The target is a SUKH-4 immunity protein from Streptomyces, or possibly one domain of it. The site spans helices, strands and loops, including the C-terminal tail, and mixes aromatic with charged residues.

Target sequence: MAVENGESELIVPDGFFAYRALDAAERVSTETGRSLIRFGVIGRATSVFWDEGSGVVLSGLDSDQVTVVNASIGQFRDCVTRLADLMPFYSEDSDHEEWEAAARRVQEVICEVDAEAYREGAFWYEFRWDVSMGDAAGVVDE

The binder is a nanobody, numbered sequentially rather than by an antibody scheme, and it starts as: QVQLVESGGGLVQVGGSLRLSCVVSGSTFSKASVGWYRQAPGKRREMVADIFSNGVTDYAGSVKGRFTISRDNAKKTSYLQMNNVKPEDTGVYYCRLERFFGYWGQGTQVTVSS

A model of the two together, with the target as the first chain:
Amino acid sequence: MAVENGESELIVPDGFFAYRALDAAERVSTETGRSLIRFGVIGRATSVFWDEGSGVVLSGLDSDQVTVVNASIGQFRDCVTRLADLMPFYSEDSDHEEWEAAARRVQEVICEVDAEAYREGAFWYEFRWDVSMGDAAGVVDE
Amino acid sequence: QVQLVESGGGLVQVGGSLRLSCVVSGSTFSKASVGWYRQAPGKRREMVADIFSNGVTDYAGSVKGRFTISRDNAKKTSYLQMNNVKPEDTGVYYCRLERFFGYWGQGTQVTVSS
């Protein structure tokens, strides 16, 4: 099955994070000649891309300014699936120690699935950071 | 804990101007998107304006050219400048902060009178 359609079946529980698959994936060529497949969105404007040449999953507000998510689509799916199984990370009544404990579990999952994905400034590093700040107690909307 | 506090709402005459503020605490503001939404009585909450972490903006067609969204990352604040207001701009205005997770403020009332 082509990548354009494969991510439409990824199920993300309510309250996890604001990812959704696009109904139809879109091929995008960048200014540097990179060929990307835009297959998902996070929130209102962040796109999730697959790079056909390298197999890497990327994200960004702009196809020319992206960060690495995972080395492959399968690893992206595994990260999302396994992290969703950790929900709830904590509640609005939780303290800083509970936030940090949840963030460590998140990091452990990411590193087990895709050791290279957890790098400063990259997607899952920033996700872990937001978890450690108590942000995962919030409500996720479309 | 992420908290969003809107302010600056009130009564404004048709054709007038008003500036709303949304102050954020407890998050990495500069990496998040900020949106302003509004809800009139009996209607669905609707997007008004967005400003993304890279500074790009987007507006609902009904406010384009009249409203301007901005952000000051040092103050963790977003502003909505409302110019040439119309009766249909009346409603409760909410800010929303979003990166991986989303938060809503409690809202500030704007009432446009003739």

All structures and outcomes here are computed by a model, so they are plausible but have not been measured. Each design is made from and compared with the reference, the best design so far.

What does glutamate in place of Gly102, in the binder's CDR3, do? Predicted affinity stays about level. Glycine only grazes Gly138 and Val139 in the target's tail, and glutamate finds no lasting partner. Although binder Asp58 gains a salt bridge to target Arg44, the starting design remains the reference.

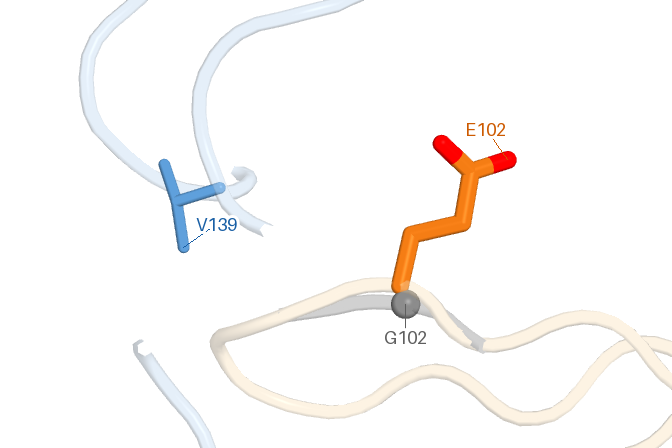
Glutamate (orange) in place of Gly102 (gray), with target Val139 (blue). Here and below, any dashes link polar atoms that lie close in one sampled model; the text follows the consensus of the predictions, so the two can differ.

What about valine in place of Gly102, together with glutamate in place of Asp58 in CDR2? Computed binding is essentially unchanged, and neither substitution is kept. Valine merely brushes target Val139. Glu58 forms a salt bridge with target Arg44, which the shorter aspartate hardly reaches, but the pair brings no net benefit.

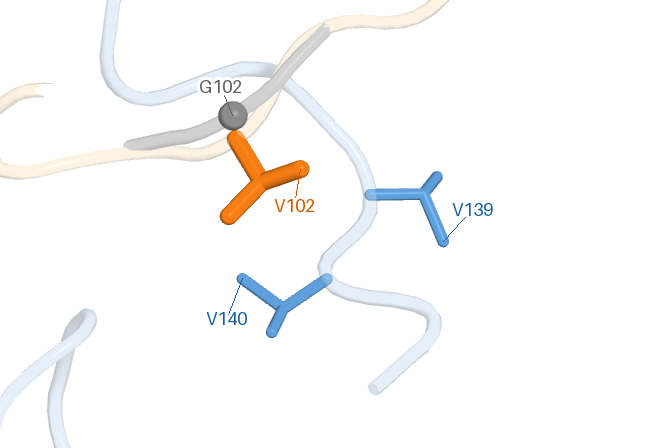
Valine in place of Gly102, with target Val139 and Val140.

How does CDR3 take leucine in place of Phe100 and tryptophan in place of Tyr103? Predicted affinity decreases sharply. Phe100 lies against target Phe17, Phe123, Glu126, Phe127 and Asp130, with a backbone hydrogen bond to Ala18; leucine retains only Phe123 and Phe127. Tryptophan loses the tyrosine's hydrogen bonds to the target backbone at Gly134 and Gly138. A poorly filled aromatic pocket is a plausible cause, though either substitution could be responsible.

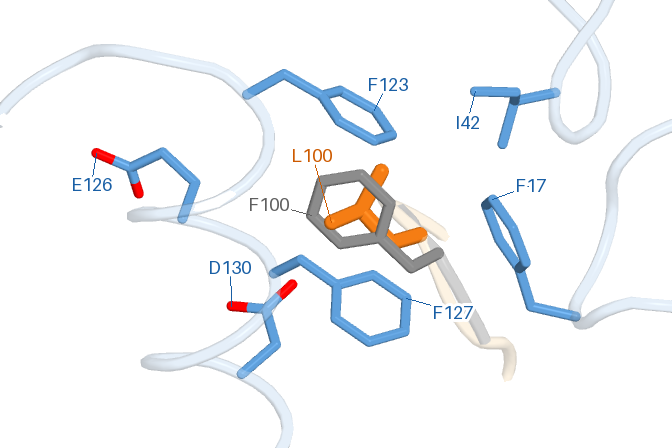
Leucine in place of Phe100, with target residues including Phe17, Phe123 and Phe127.

What follows from threonine in place of Asp50 in CDR2? This design is a poorer predicted binder. Aspartate's salt bridge to target Arg44 becomes a hydrogen bond from a neutral side chain. Binder Asp58 picks up a bridge to the same arginine, apparently without making up for the charge lost at position 50.

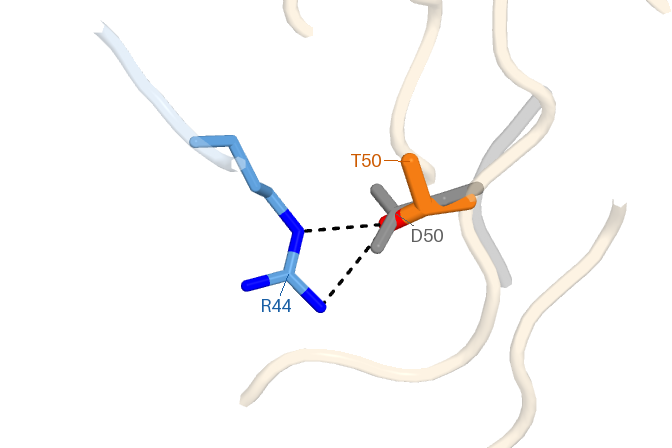
Threonine in place of Asp50, with target Arg44.

How does tyrosine fare in place of the binder's Phe100? Computed binding goes down. The ring still meets the target's helical residues, but loses target Phe17 and the backbone hydrogen bond to Ala18. The added hydroxyl may be hard to accommodate in this largely nonpolar pocket.

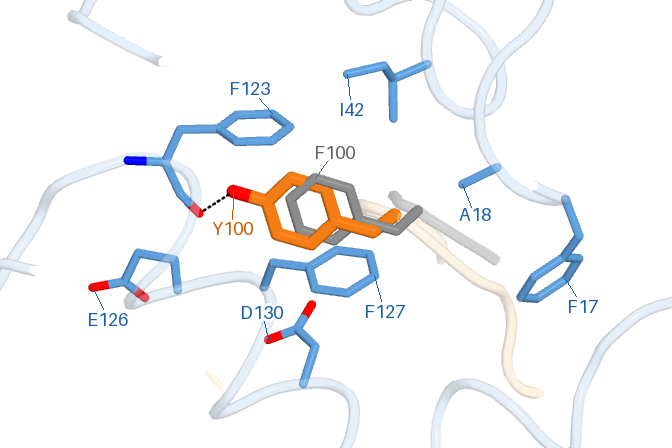
Tyrosine in place of Phe100, with target residues including Phe17, Ala18, Phe123 and Phe127.

What is the effect of valine in place of Arg99 in CDR3? It is expected to reduce affinity greatly. Arginine forms salt bridges with target Glu126 and Asp130, which a short, uncharged valine cannot do. The model cannot place this binder reliably, so the loss of an electrostatic anchor is only a likely explanation.

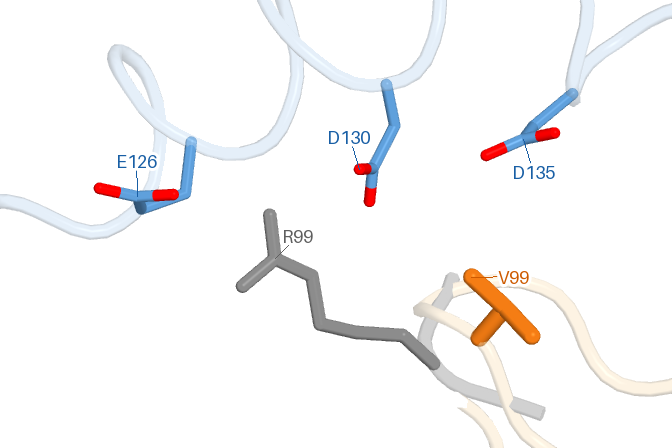
Valine in place of Arg99, with target Glu126, Asp130 and Asp135.

What happens with aspartate in place of Gly55 in CDR2 and isoleucine in place of Gly102 in CDR3? Predicted affinity increases, and both substitutions enter the reference. Position 55 has no stable target contact before or after. Isoleucine, unlike glycine, rests against target Ala18 and makes a backbone hydrogen bond with Val139, while binder Glu98 gains a hydrogen bond to the backbone of target Ala45. The contacts point toward isoleucine, but no design separates its effect from the aspartate's.

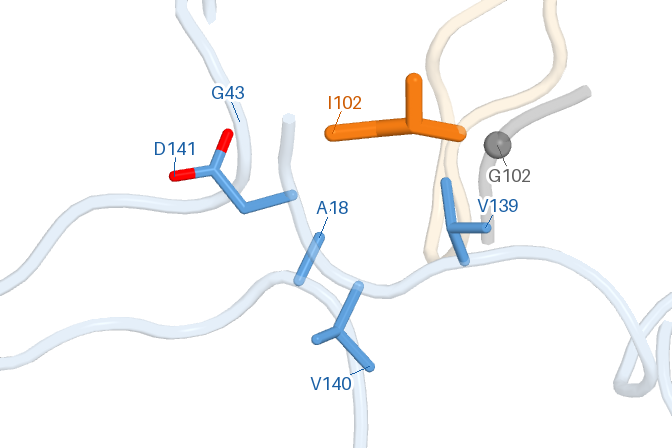
Isoleucine in place of Gly102, with target residues including Ala18, Val139 and Asp141.

What does tyrosine in place of Phe101 in CDR3 do? Computed binding goes up, making this the new reference. The ring keeps its contacts with target Phe17, Phe127 and Ala136, adds Phe16, Gly138 and Val140, and the residue now hydrogen-bonds to the Phe16 backbone. A hydroxyl probably suits this position better than position 100 because here it can find a partner.

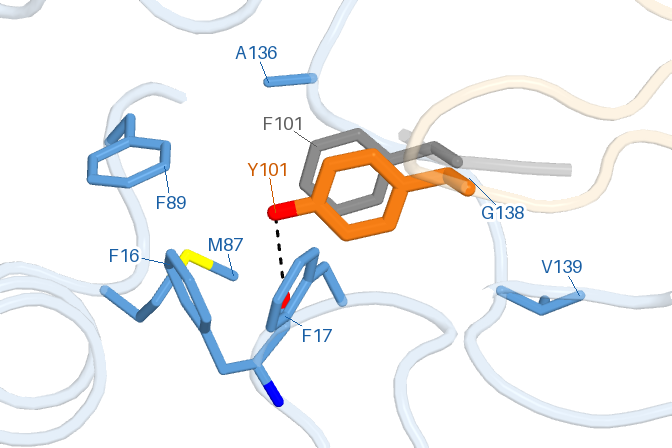
Tyrosine in place of Phe101, with target residues including Phe16, Phe17, Ala136 and Gly138.

And methionine in place of the binder's Ile102? The design is far inferior by the score. Methionine keeps the backbone hydrogen bond to target Val139 and lies along the tail, but leaves Ala18. Binder Gln1 and Ser27 also lose hydrogen bonds to target Asp135. Branched isoleucine may span the gap between Ala18 and the tail better than flexible methionine or shorter valine.

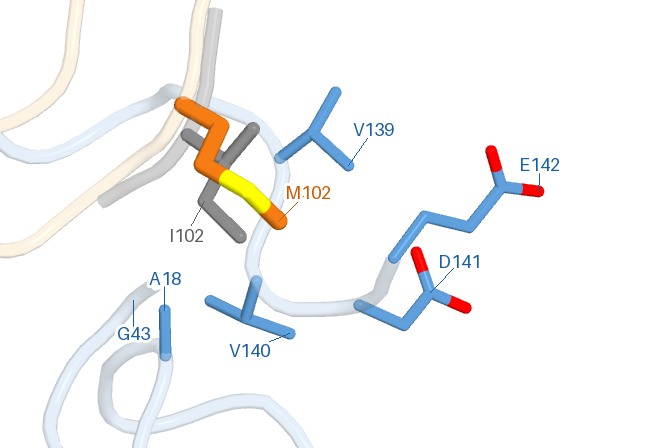
Methionine in place of Ile102, with target residues including Ala18, Val139, Val140 and Asp141.

What comes of glutamate in place of the binder's Tyr101? Predicted affinity decreases. Glutamate touches target Phe17 and hydrogen-bonds to the Gly138 backbone, but gives up most of the ring's packing and the bond to Phe16. Its neighbours suffer too: binder Phe100 parts from target Phe17, and Ile102 from target Val139. The ring seems to help seat this whole stretch of CDR3.

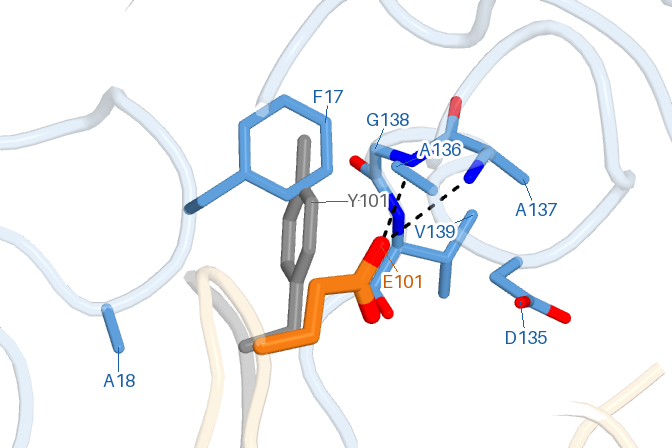
Glutamate in place of Tyr101, with target residues including Phe17 and Gly138.

How does lysine perform in place of the binder's Asp50? It yields a much poorer predicted binder, with no dependable bound structure. A positive charge replaces the acid that pairs with target Arg44, so repulsion is likely. This fits the threonine result, where simply removing the charge costs less.

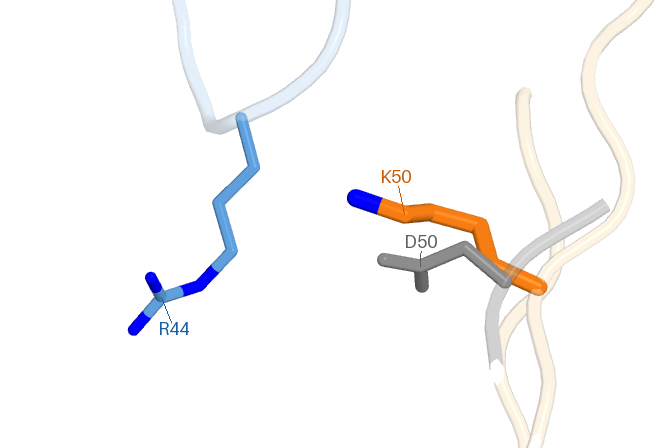
Lysine in place of Asp50, with target Arg44.

What about tyrosine in place of Gly26 in CDR1? This substitution is expected to enhance affinity and joins the reference. Glycine scarcely reaches target Asp135, whereas tyrosine lies against Asp135 and Asp130 and hydrogen-bonds to the latter. Binder Arg99 loses its salt bridge to that Asp130, a loss the added surface and hydrogen bond appear to outweigh.

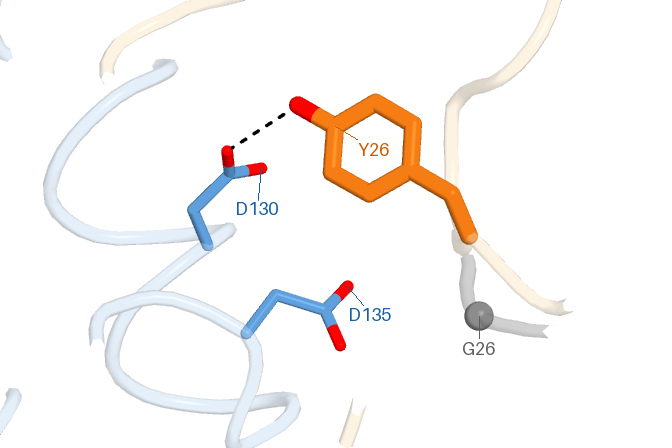
Tyrosine in place of Gly26, with target Asp130 and Asp135.

What results from arginine in place of Ser53 in CDR2? Computed binding goes down. Arginine presses against target Leu61, which serine only skims, so the extra contact does not explain the result. One possibility is the cost of putting an unpaired charge beside a nonpolar side chain.

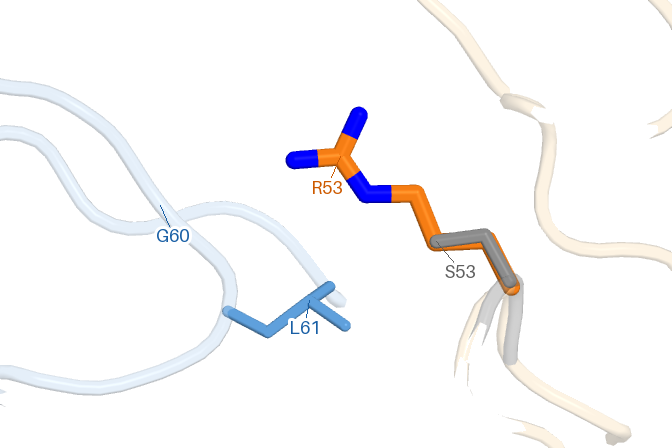
Arginine in place of Ser53, with target Gly60 and Leu61.

What do leucine in place of Thr28 in CDR1 and tryptophan in place of Tyr101 in CDR3 do together? Predicted affinity hardly moves, and the reference stands. Leucine settles against target Glu126 and Trp129, where threonine makes little contact. Tryptophan keeps the hydrogen bond to target Phe16 and reaches Phe89, but loses packing with Phe16 and Val140. Binder Ser27 also loses contacts with target Met133 and Asp135, so gains and losses may cancel.

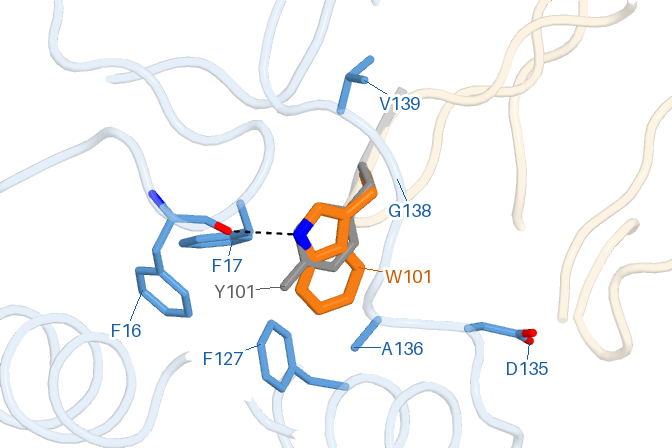
Tryptophan in place of Tyr101, with target residues including Phe16, Phe17 and Phe127.

How does tyrosine fare in place of Glu98 in CDR3? It is inferior by the score. Both side chains sit against target Gly43 and Arg44, but only glutamate hydrogen-bonds to the backbone of Arg44 and Ala45. This target loop seems to suit a carboxylate, which can accept bonds from backbone amides, better than a bulky ring.

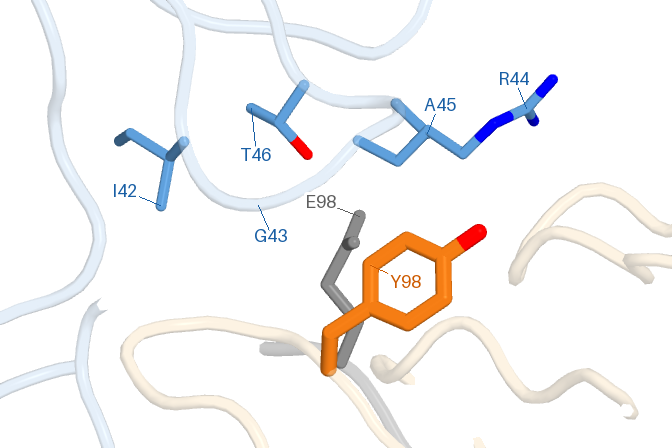
Tyrosine in place of Glu98, with target residues including Gly43, Arg44 and Ala45.

The best design overall carries tyrosine in place of Gly26, aspartate in place of Gly55, tyrosine in place of Phe101 and isoleucine in place of Gly102. It is a far better predicted binder than the start, and its interface is modelled with confidence.

Final sequence: QVQLVESGGGLVQVGGSLRLSCVVSYSTFSKASVGWYRQAPGKRREMVADIFSNDVTDYAGSVKGRFTISRDNAKKTSYLQMNNVKPEDTGVYYCRLERFYIYWGQGTQVTVSS

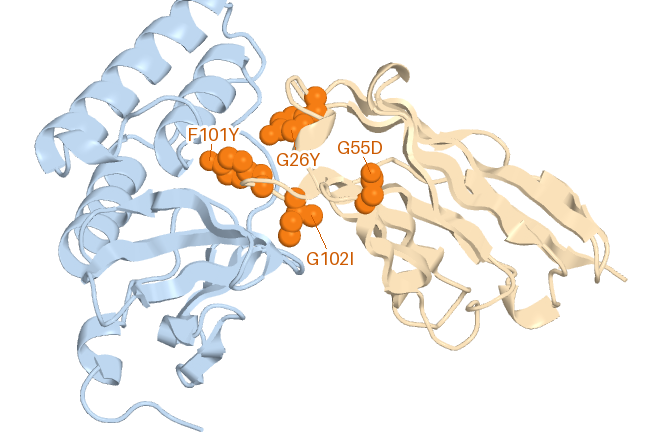
The final complex, with the target pale blue, the binder pale orange and the substituted side chains as orange spheres.

Against this target, the predictions favor a hydrophobic CDR3 core. That means phenylalanine at binder position 100 for the aromatic pocket, an aromatic hydrogen-bond donor at 101 for the backbone of target Phe16, and isoleucine at 102 between target Ala18 and Val139. In CDR1, they favor tyrosine at 26, against target Asp130 and Asp135.

Around that core, they favor matched polar groups: aspartate at binder position 50 for target Arg44, glutamate at 98 for the nearby target backbone, and arginine at 99 for target Glu126. They disfavor removing or reversing those charges, adding a hydroxyl at binder position 100, trading the ring at 101 for an acid, and placing methionine at 102 or arginine at 53.